Biochemist: The target is a probable nicotinate-nucleotide adenylyltransferase from Xanthomonadales, and the design is a 63-residue minibinder.

Target sequence: MKALALLGGTFDPVHVGHLRAAIEAREALDAEELRLLPCALPPHRDRPSVGPEQRLQMLERAVAGLPRISCDPRELQRRGPSYSYDTLVSVRAEIGEQRPLVLVLGADAFAGLPGWYRWREIIDLAHIAVLSRPDAHGLIDPRLEELLAMTGTAEPAQLSRSPAGRVLRLEIPPLPVSSTLIRARLGQGRNVRYLVPDPVIELIREQGWYGASNGMDRSDL

Starting design: MTDEQREWLEQFLEHQDFDGYPELRAAVRALLDDDDAEEGDFDDFFDRFASTPAMKGAYRFYD

Here is the predicted structure of the unmutated complex.
Amino acid sequence: MKALALLGGTFDPVHVGHLRAAIEAREALDAEELRLLPCALPPHRDRPSVGPEQRLQMLERAVAGLPRISCDPRELQRRGPSYSYDTLVSVRAEIGEQRPLVLVLGADAFAGLPGWYRWREIIDLAHIAVLSRPDAHGLIDPRLEELLAMTGTAEPAQLSRSPAGRVLRLEIPPLPVSSTLIRARLGQGRNVRYLVPDPVIELIREQGWYGASNGMDRSDL
Amino acid sequence: MTDEQREWLEQFLEHQDFDGYPELRAAVRALLDDDDAEEGDFDDFFDRFASTPAMKGAYRFYD
């Protein structure tokens, strides 16, 4: 049975780094579908940002036409923190107990996993796929070392054989792109083409999001 | 603070394991106990702690 994969994030805005990670993960897992899960992020007064509906709109534009990649707005429809445990409980209720479910995490997110709400129980609801760089390394929390010793696998095919319970390391070529970089460039009036999909750039310019679009050179799109 | 910000903090305080994060717990309690806290106080709190693993788990940071 092919897995369902989930990739969460702020997507403020979505960029090619997110989209390449989604495509690479879906293909490596041979998942039936990968869903991008925008979180409900509280407003920040000291930086340009947009609300959850605007982030979802950009995300939908970014994945339009991509096969087997979609958006799931469930975290935006909840109040309070966007806990992965709660999300996985609700997804498991939707898809049943038998379908493999894979939570896709960046390496930095995985490194912080012991700080997450009910983090030890996450593996009972889903597999975890960790996106890592070929050169990634560092000291890891002993609690994560223990988890990896009990549940680790190097074989993506193992994740299709059970609903949950394994941690897989996926090696993904890194792209040096972040939403922080994108917002900084937009605030400086700089071009973000090929870092952000064109339909998303068009929407940002039309709406004046991230404080930069007034006076932005239209020749770049 | 807005009702949404207060509810977020209340759920965070109730559910988060603050072992290893005593300053974060203290900051959450200080905001909730302050009847005069404003939206800017919530934003300052969030900015101060945004990079901690506990906060990243609560708002699922993937930049």

What is the site like?

Structural biologist: It combines the target's loops around Pro42 and Pro81 with a pocket near Gly8 and His18. All structures and outcomes here are computed, not measured, with each effect judged from a predicted interface.

Biochemist: What does F61R do in the binder's tail?

Structural biologist: It scores above the starting design and becomes the template, the design that edits are compared with. Phe61 only grazes the target's Thr10 and Ala109, and Arg61 has no steady partner in this model, so its contacts don't explain the gain. Elsewhere, binder Glu4 and Gln5 pick up target Pro43.

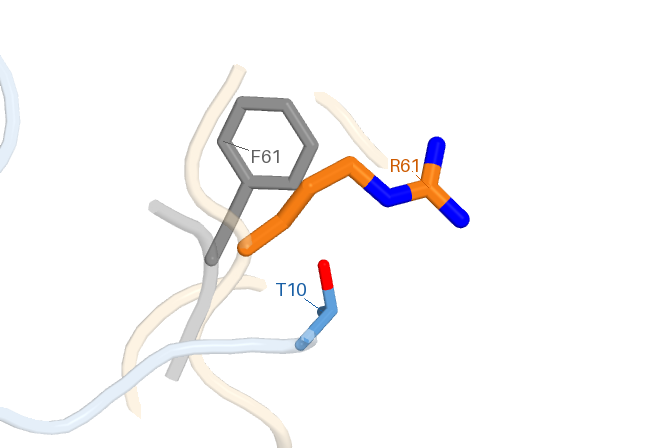
F61R near target Thr10, with the old side chain gray, the new one orange and target residues blue. The close-ups each come from a single predicted structure, whose polar contacts are dashed; some don't hold up in repeat predictions, and the text doesn't count them.

Biochemist: And Q5F, in the first helix?

Structural biologist: It scores level with the template, which stays. Gln5 packs against target Pro43 and hydrogen-bonds to its backbone. Phe5 gives up that bond but also reaches target His44, perhaps an even trade.

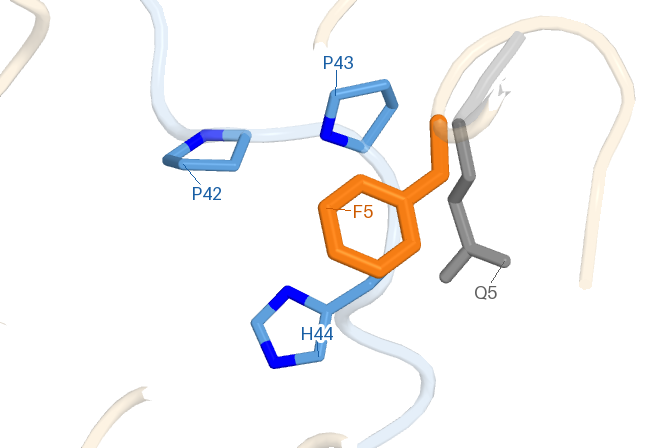
Q5F with target Pro42, Pro43 and His44.

Biochemist: What about E7Q/W8H/F12Y/Y62E together?

Structural biologist: That is expected to be a much weaker binder, with no reliable placement on the target. In the template, Glu7 pairs with target Arg79, Trp8 and Phe12 cover the target's proline-rich loops, and Tyr62 lies against target Gly8 and Gly9. Losing a charge pair and aromatic surface could both matter, but this round cannot separate the edits.

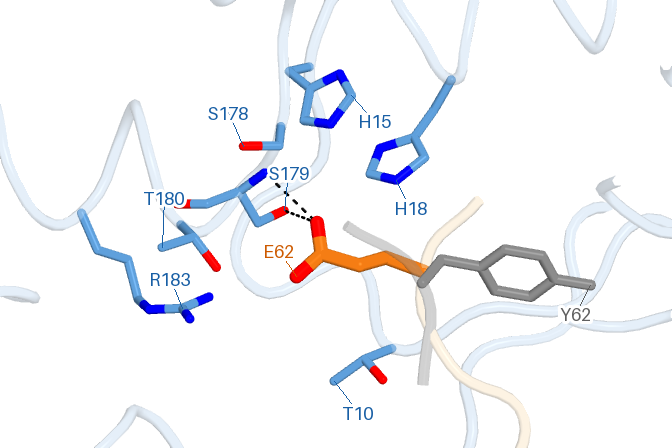
Y62E with target residues including Thr10, His15, His18 and Arg183.

Biochemist: How does G40E fare in the third helix?

Structural biologist: The score hardly moves, so Gly40 stays. It brushes target Arg45, and Glu40 forms no lasting contact despite having the opposite charge to that arginine.

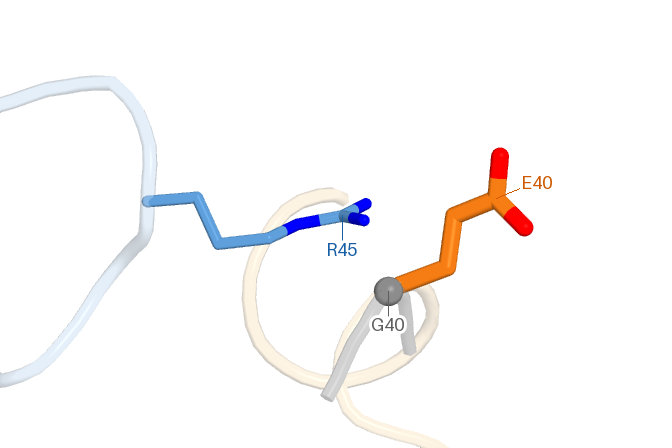
G40E beside target Arg45.

Biochemist: And F42W, in the same helix?

Structural biologist: Predicted binding is about unchanged, and the edit is left out. Phe42 rests on the target's Pro42, Pro43 and His44, while Trp42 keeps only Pro42. Binder Phe46 gains target Leu41, which may help compensate.

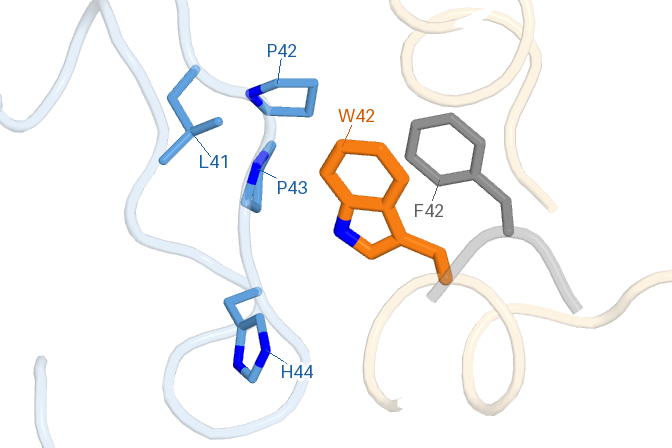
F42W with target Leu41, Pro42, Pro43 and His44.

Biochemist: What happens with R60I in the tail?

Structural biologist: It scores below the template. Arg60 only skims the target's Thr10 and Cys39, and Ile60 its Thr10 and Trp116. Such faint contacts leave the drop unexplained.

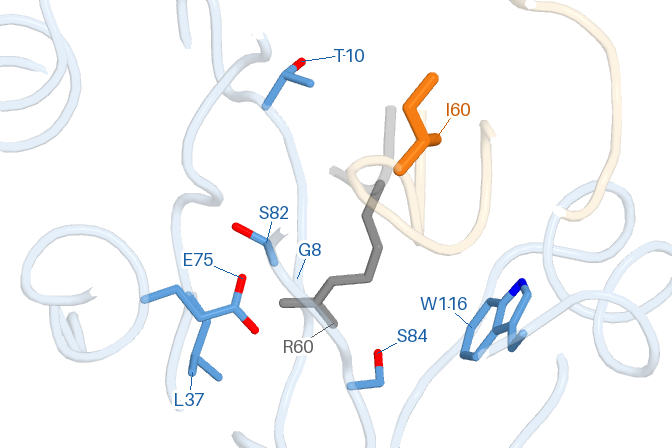
R60I with target residues including Thr10, Glu75, Ser84 and Trp116.

Biochemist: And F42K?

Structural biologist: Expect a far weaker binder, one the prediction cannot dock with confidence. A flexible, charged lysine replaces the ring lying on target Pro42, Pro43 and His44. Since tryptophan is tolerated, this position probably needs a broad nonpolar face.

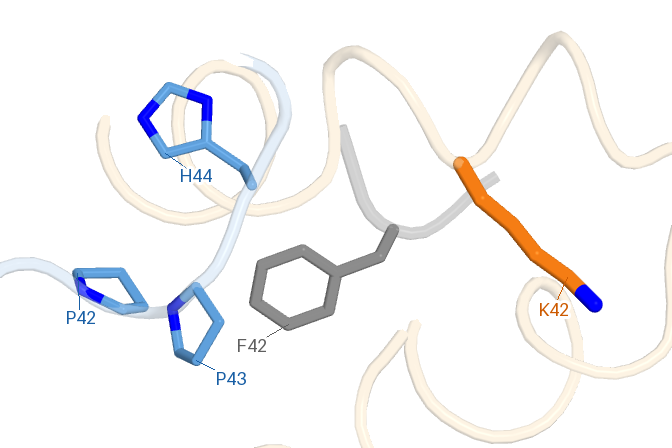
F42K overlaid on the template's pose, with target Pro42, Pro43 and His44.

Biochemist: What does F12Y do by itself?

Structural biologist: The variant falls below the template in score. Both rings pack on target Pro81, but binder Phe42 loses target Pro42. The added hydroxyl may shift the fit, though the contacts give no clear cause.

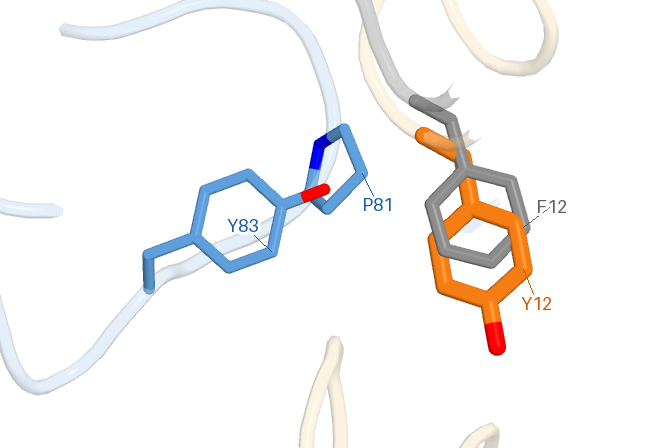
F12Y with target Pro81 and Tyr83.

Biochemist: How about P53Y, in the fourth helix?

Structural biologist: It scores far below the template. Pro53 sits against target Gly112, whereas Tyr53 meets target Gly115 and hydrogen-bonds to target Arg143. Binder Gln16 loses its bond to the backbone of that same Gly115. The large ring probably disturbs a close fit that suits compact proline.

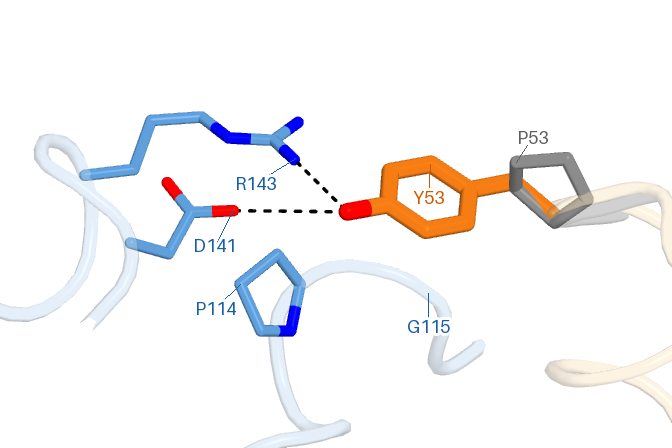
P53Y with the template overlaid on the variant's pose, near target Pro114, Gly115, Asp141 and Arg143.

Biochemist: And E4F, near the start of the first helix?

Structural biologist: This is expected to be a stronger binder, and it becomes the template. Glu4 touches target Pro43, while Phe4 spreads across the target's Ala40, Pro42 and Arg79. A ring plausibly covers that largely nonpolar patch better than a carboxylate. Binder Asp44 also gains a salt bridge with target Arg45, although binder Gln5 lets go of target Pro43.

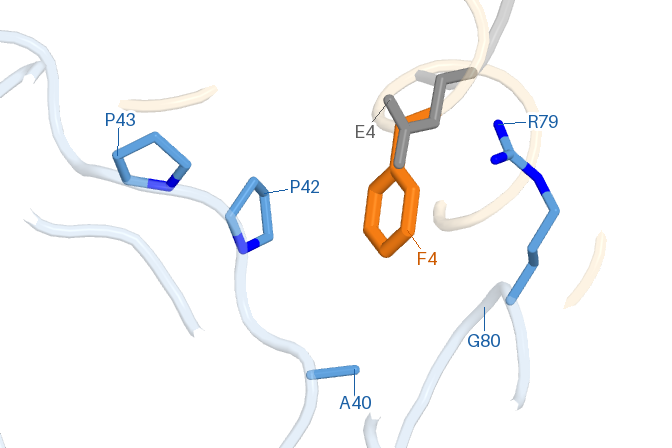
E4F with target Ala40, Pro42, Pro43, Arg79 and Gly80.

Biochemist: What comes of H15Y, further along that helix?

Structural biologist: The prediction is for a weaker binder, so His15 stays. It packs against the target's Tyr83 and Tyr117, but Tyr15 holds only Tyr117, and binder Gln11 loses target Pro81. The larger ring may fit poorly among these particular neighbours.

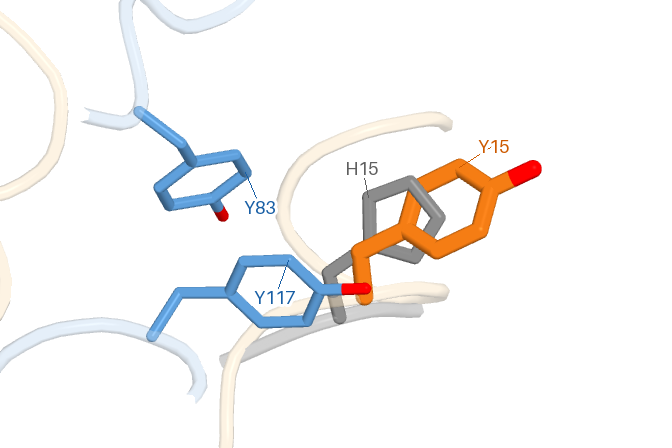
H15Y with target Tyr83 and Tyr117.

Biochemist: And Y62F in the tail?

Structural biologist: It roughly ties with the template and is not adopted. Either ring sits among the target's Leu7, His18, Ala21, Gly106 and Leu131, with a backbone-to-backbone hydrogen bond to target Gly8. The hydroxyl appears dispensable in this mostly nonpolar pocket.

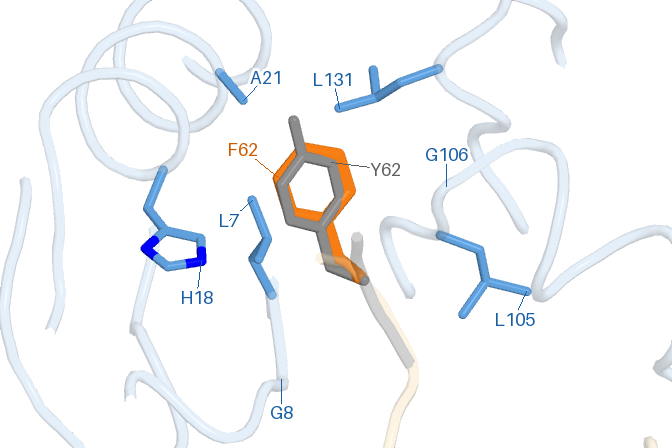
Y62F with target residues including Leu7, Gly8, His18, Ala21 and Leu131.

Biochemist: What about F4I/Q11E/F12L/D43K?

Structural biologist: Its score lands far below the template's, and no dependable pose emerges. The set removes the Phe4 and Phe12 rings and alters Gln11, which bonds to the backbone of target Arg79. It also puts lysine where Asp43 meets target His44 and Arg45, possibly causing repulsion. No single edit can be blamed.

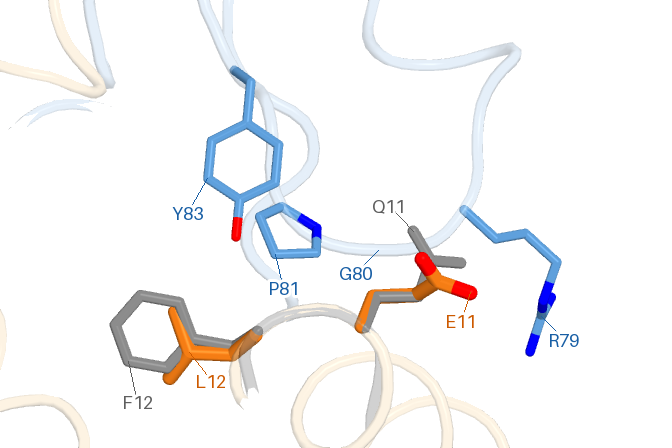
Q11E/F12L overlaid on the template's pose, with target Arg79, Gly80, Pro81 and Tyr83.

Biochemist: What does R61N do?

Structural biologist: It is expected to be a weaker binder. In the current template, Arg61 is well engaged: it packs on the target's Gly8, Leu105 and Trp116, forms a salt bridge with its Glu75 and bonds to its Ser82 backbone. Asn61 merely grazes target Ala109, presumably lacking both the reach and the charge.

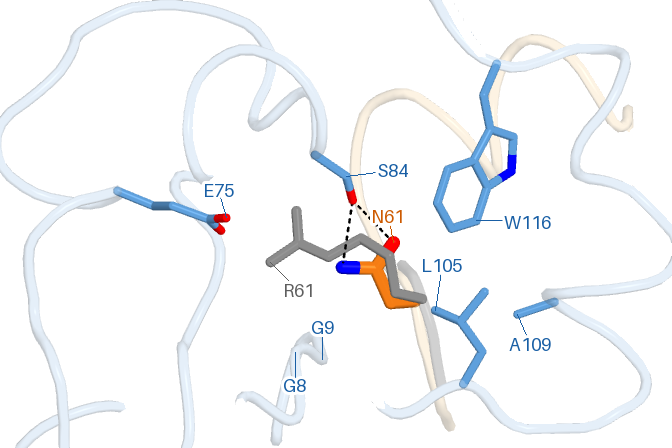
R61N with target residues including Gly8, Glu75, Leu105, Ala109 and Trp116.

Biochemist: And R61I?

Structural biologist: That also scores below the template. Ile61 loses arginine's network and makes only glancing contact with target Thr10. Together with the phenylalanine and asparagine results, this suggests that the position favors a long, positive side chain.

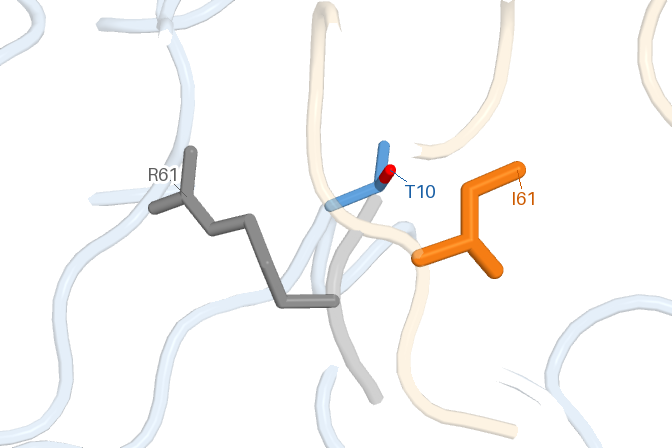
R61I with the template overlaid on the variant's pose, near target Thr10.

Biochemist: How does H15Y/Q16N/M55L/Y62F fare?

Structural biologist: It scores above the template, and all four edits are kept. Tyr15 now packs on target Tyr83 but not Tyr117. Asn16 gives up the bond from Gln16 to target Gly115, position 55 has no steady contact before or after, and Phe62 fills the same pocket as Tyr62. Elsewhere, binder Phe4 trades target Ala40 for Leu41 and Pro52, and binder Trp8 bonds to that alanine's backbone. Alone, H15Y scores lower and Y62F level, so context seems to matter and no one edit earns the credit.

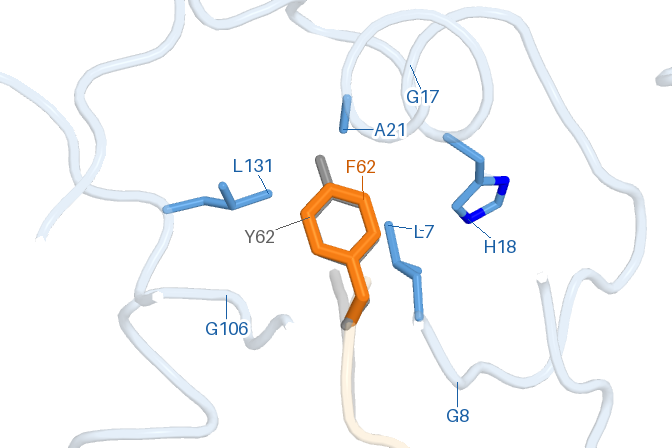
Y62F with target residues including Leu7, Gly8, Gly17, His18 and Leu131.

Biochemist: Which design comes out best overall?

Structural biologist: That one, carrying E4F/H15Y/Q16N/M55L/F61R/Y62F. It is expected to be a much stronger binder than the starting design, and its interface is confidently predicted.

Final design: MTDFQREWLEQFLEYNDFDGYPELRAAVRALLDDDDAEEGDFDDFFDRFASTPALKGAYRRFD

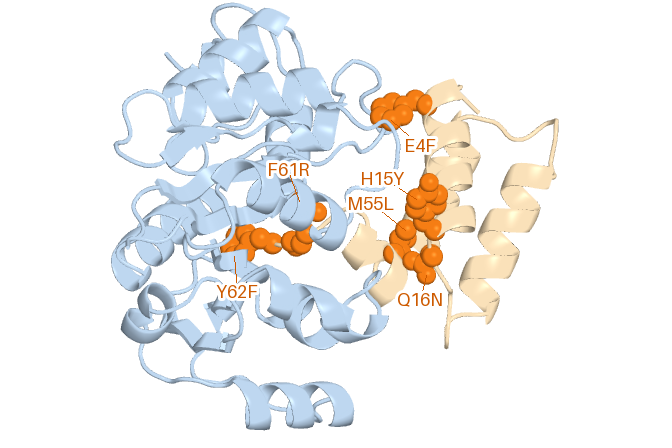
The final complex, with the target pale blue, the binder pale orange and side chains that differ from the start as orange spheres.

Biochemist: So what does this target want from a binder?

Structural biologist: The predictions favor aromatic rings over the target's Pro42 and Pro81 loops: binder Phe4, Trp8, Phe12, and phenylalanine or tryptophan at 42. In the tail, they favor Arg61 reaching target Glu75, and phenylalanine or tyrosine at 62 in the pocket by target Leu7 and His18. Binder Glu7 and Asp44 pair with target Arg79 and Arg45 respectively, though neither is tested alone.

They also favor keeping compact Pro53 against target Gly112, and they argue against tyrosine at binder positions 12 or 53, lysine at 42, isoleucine at 60, and short or uncharged side chains at 61. Tyr15 is favored only alongside its companion edits.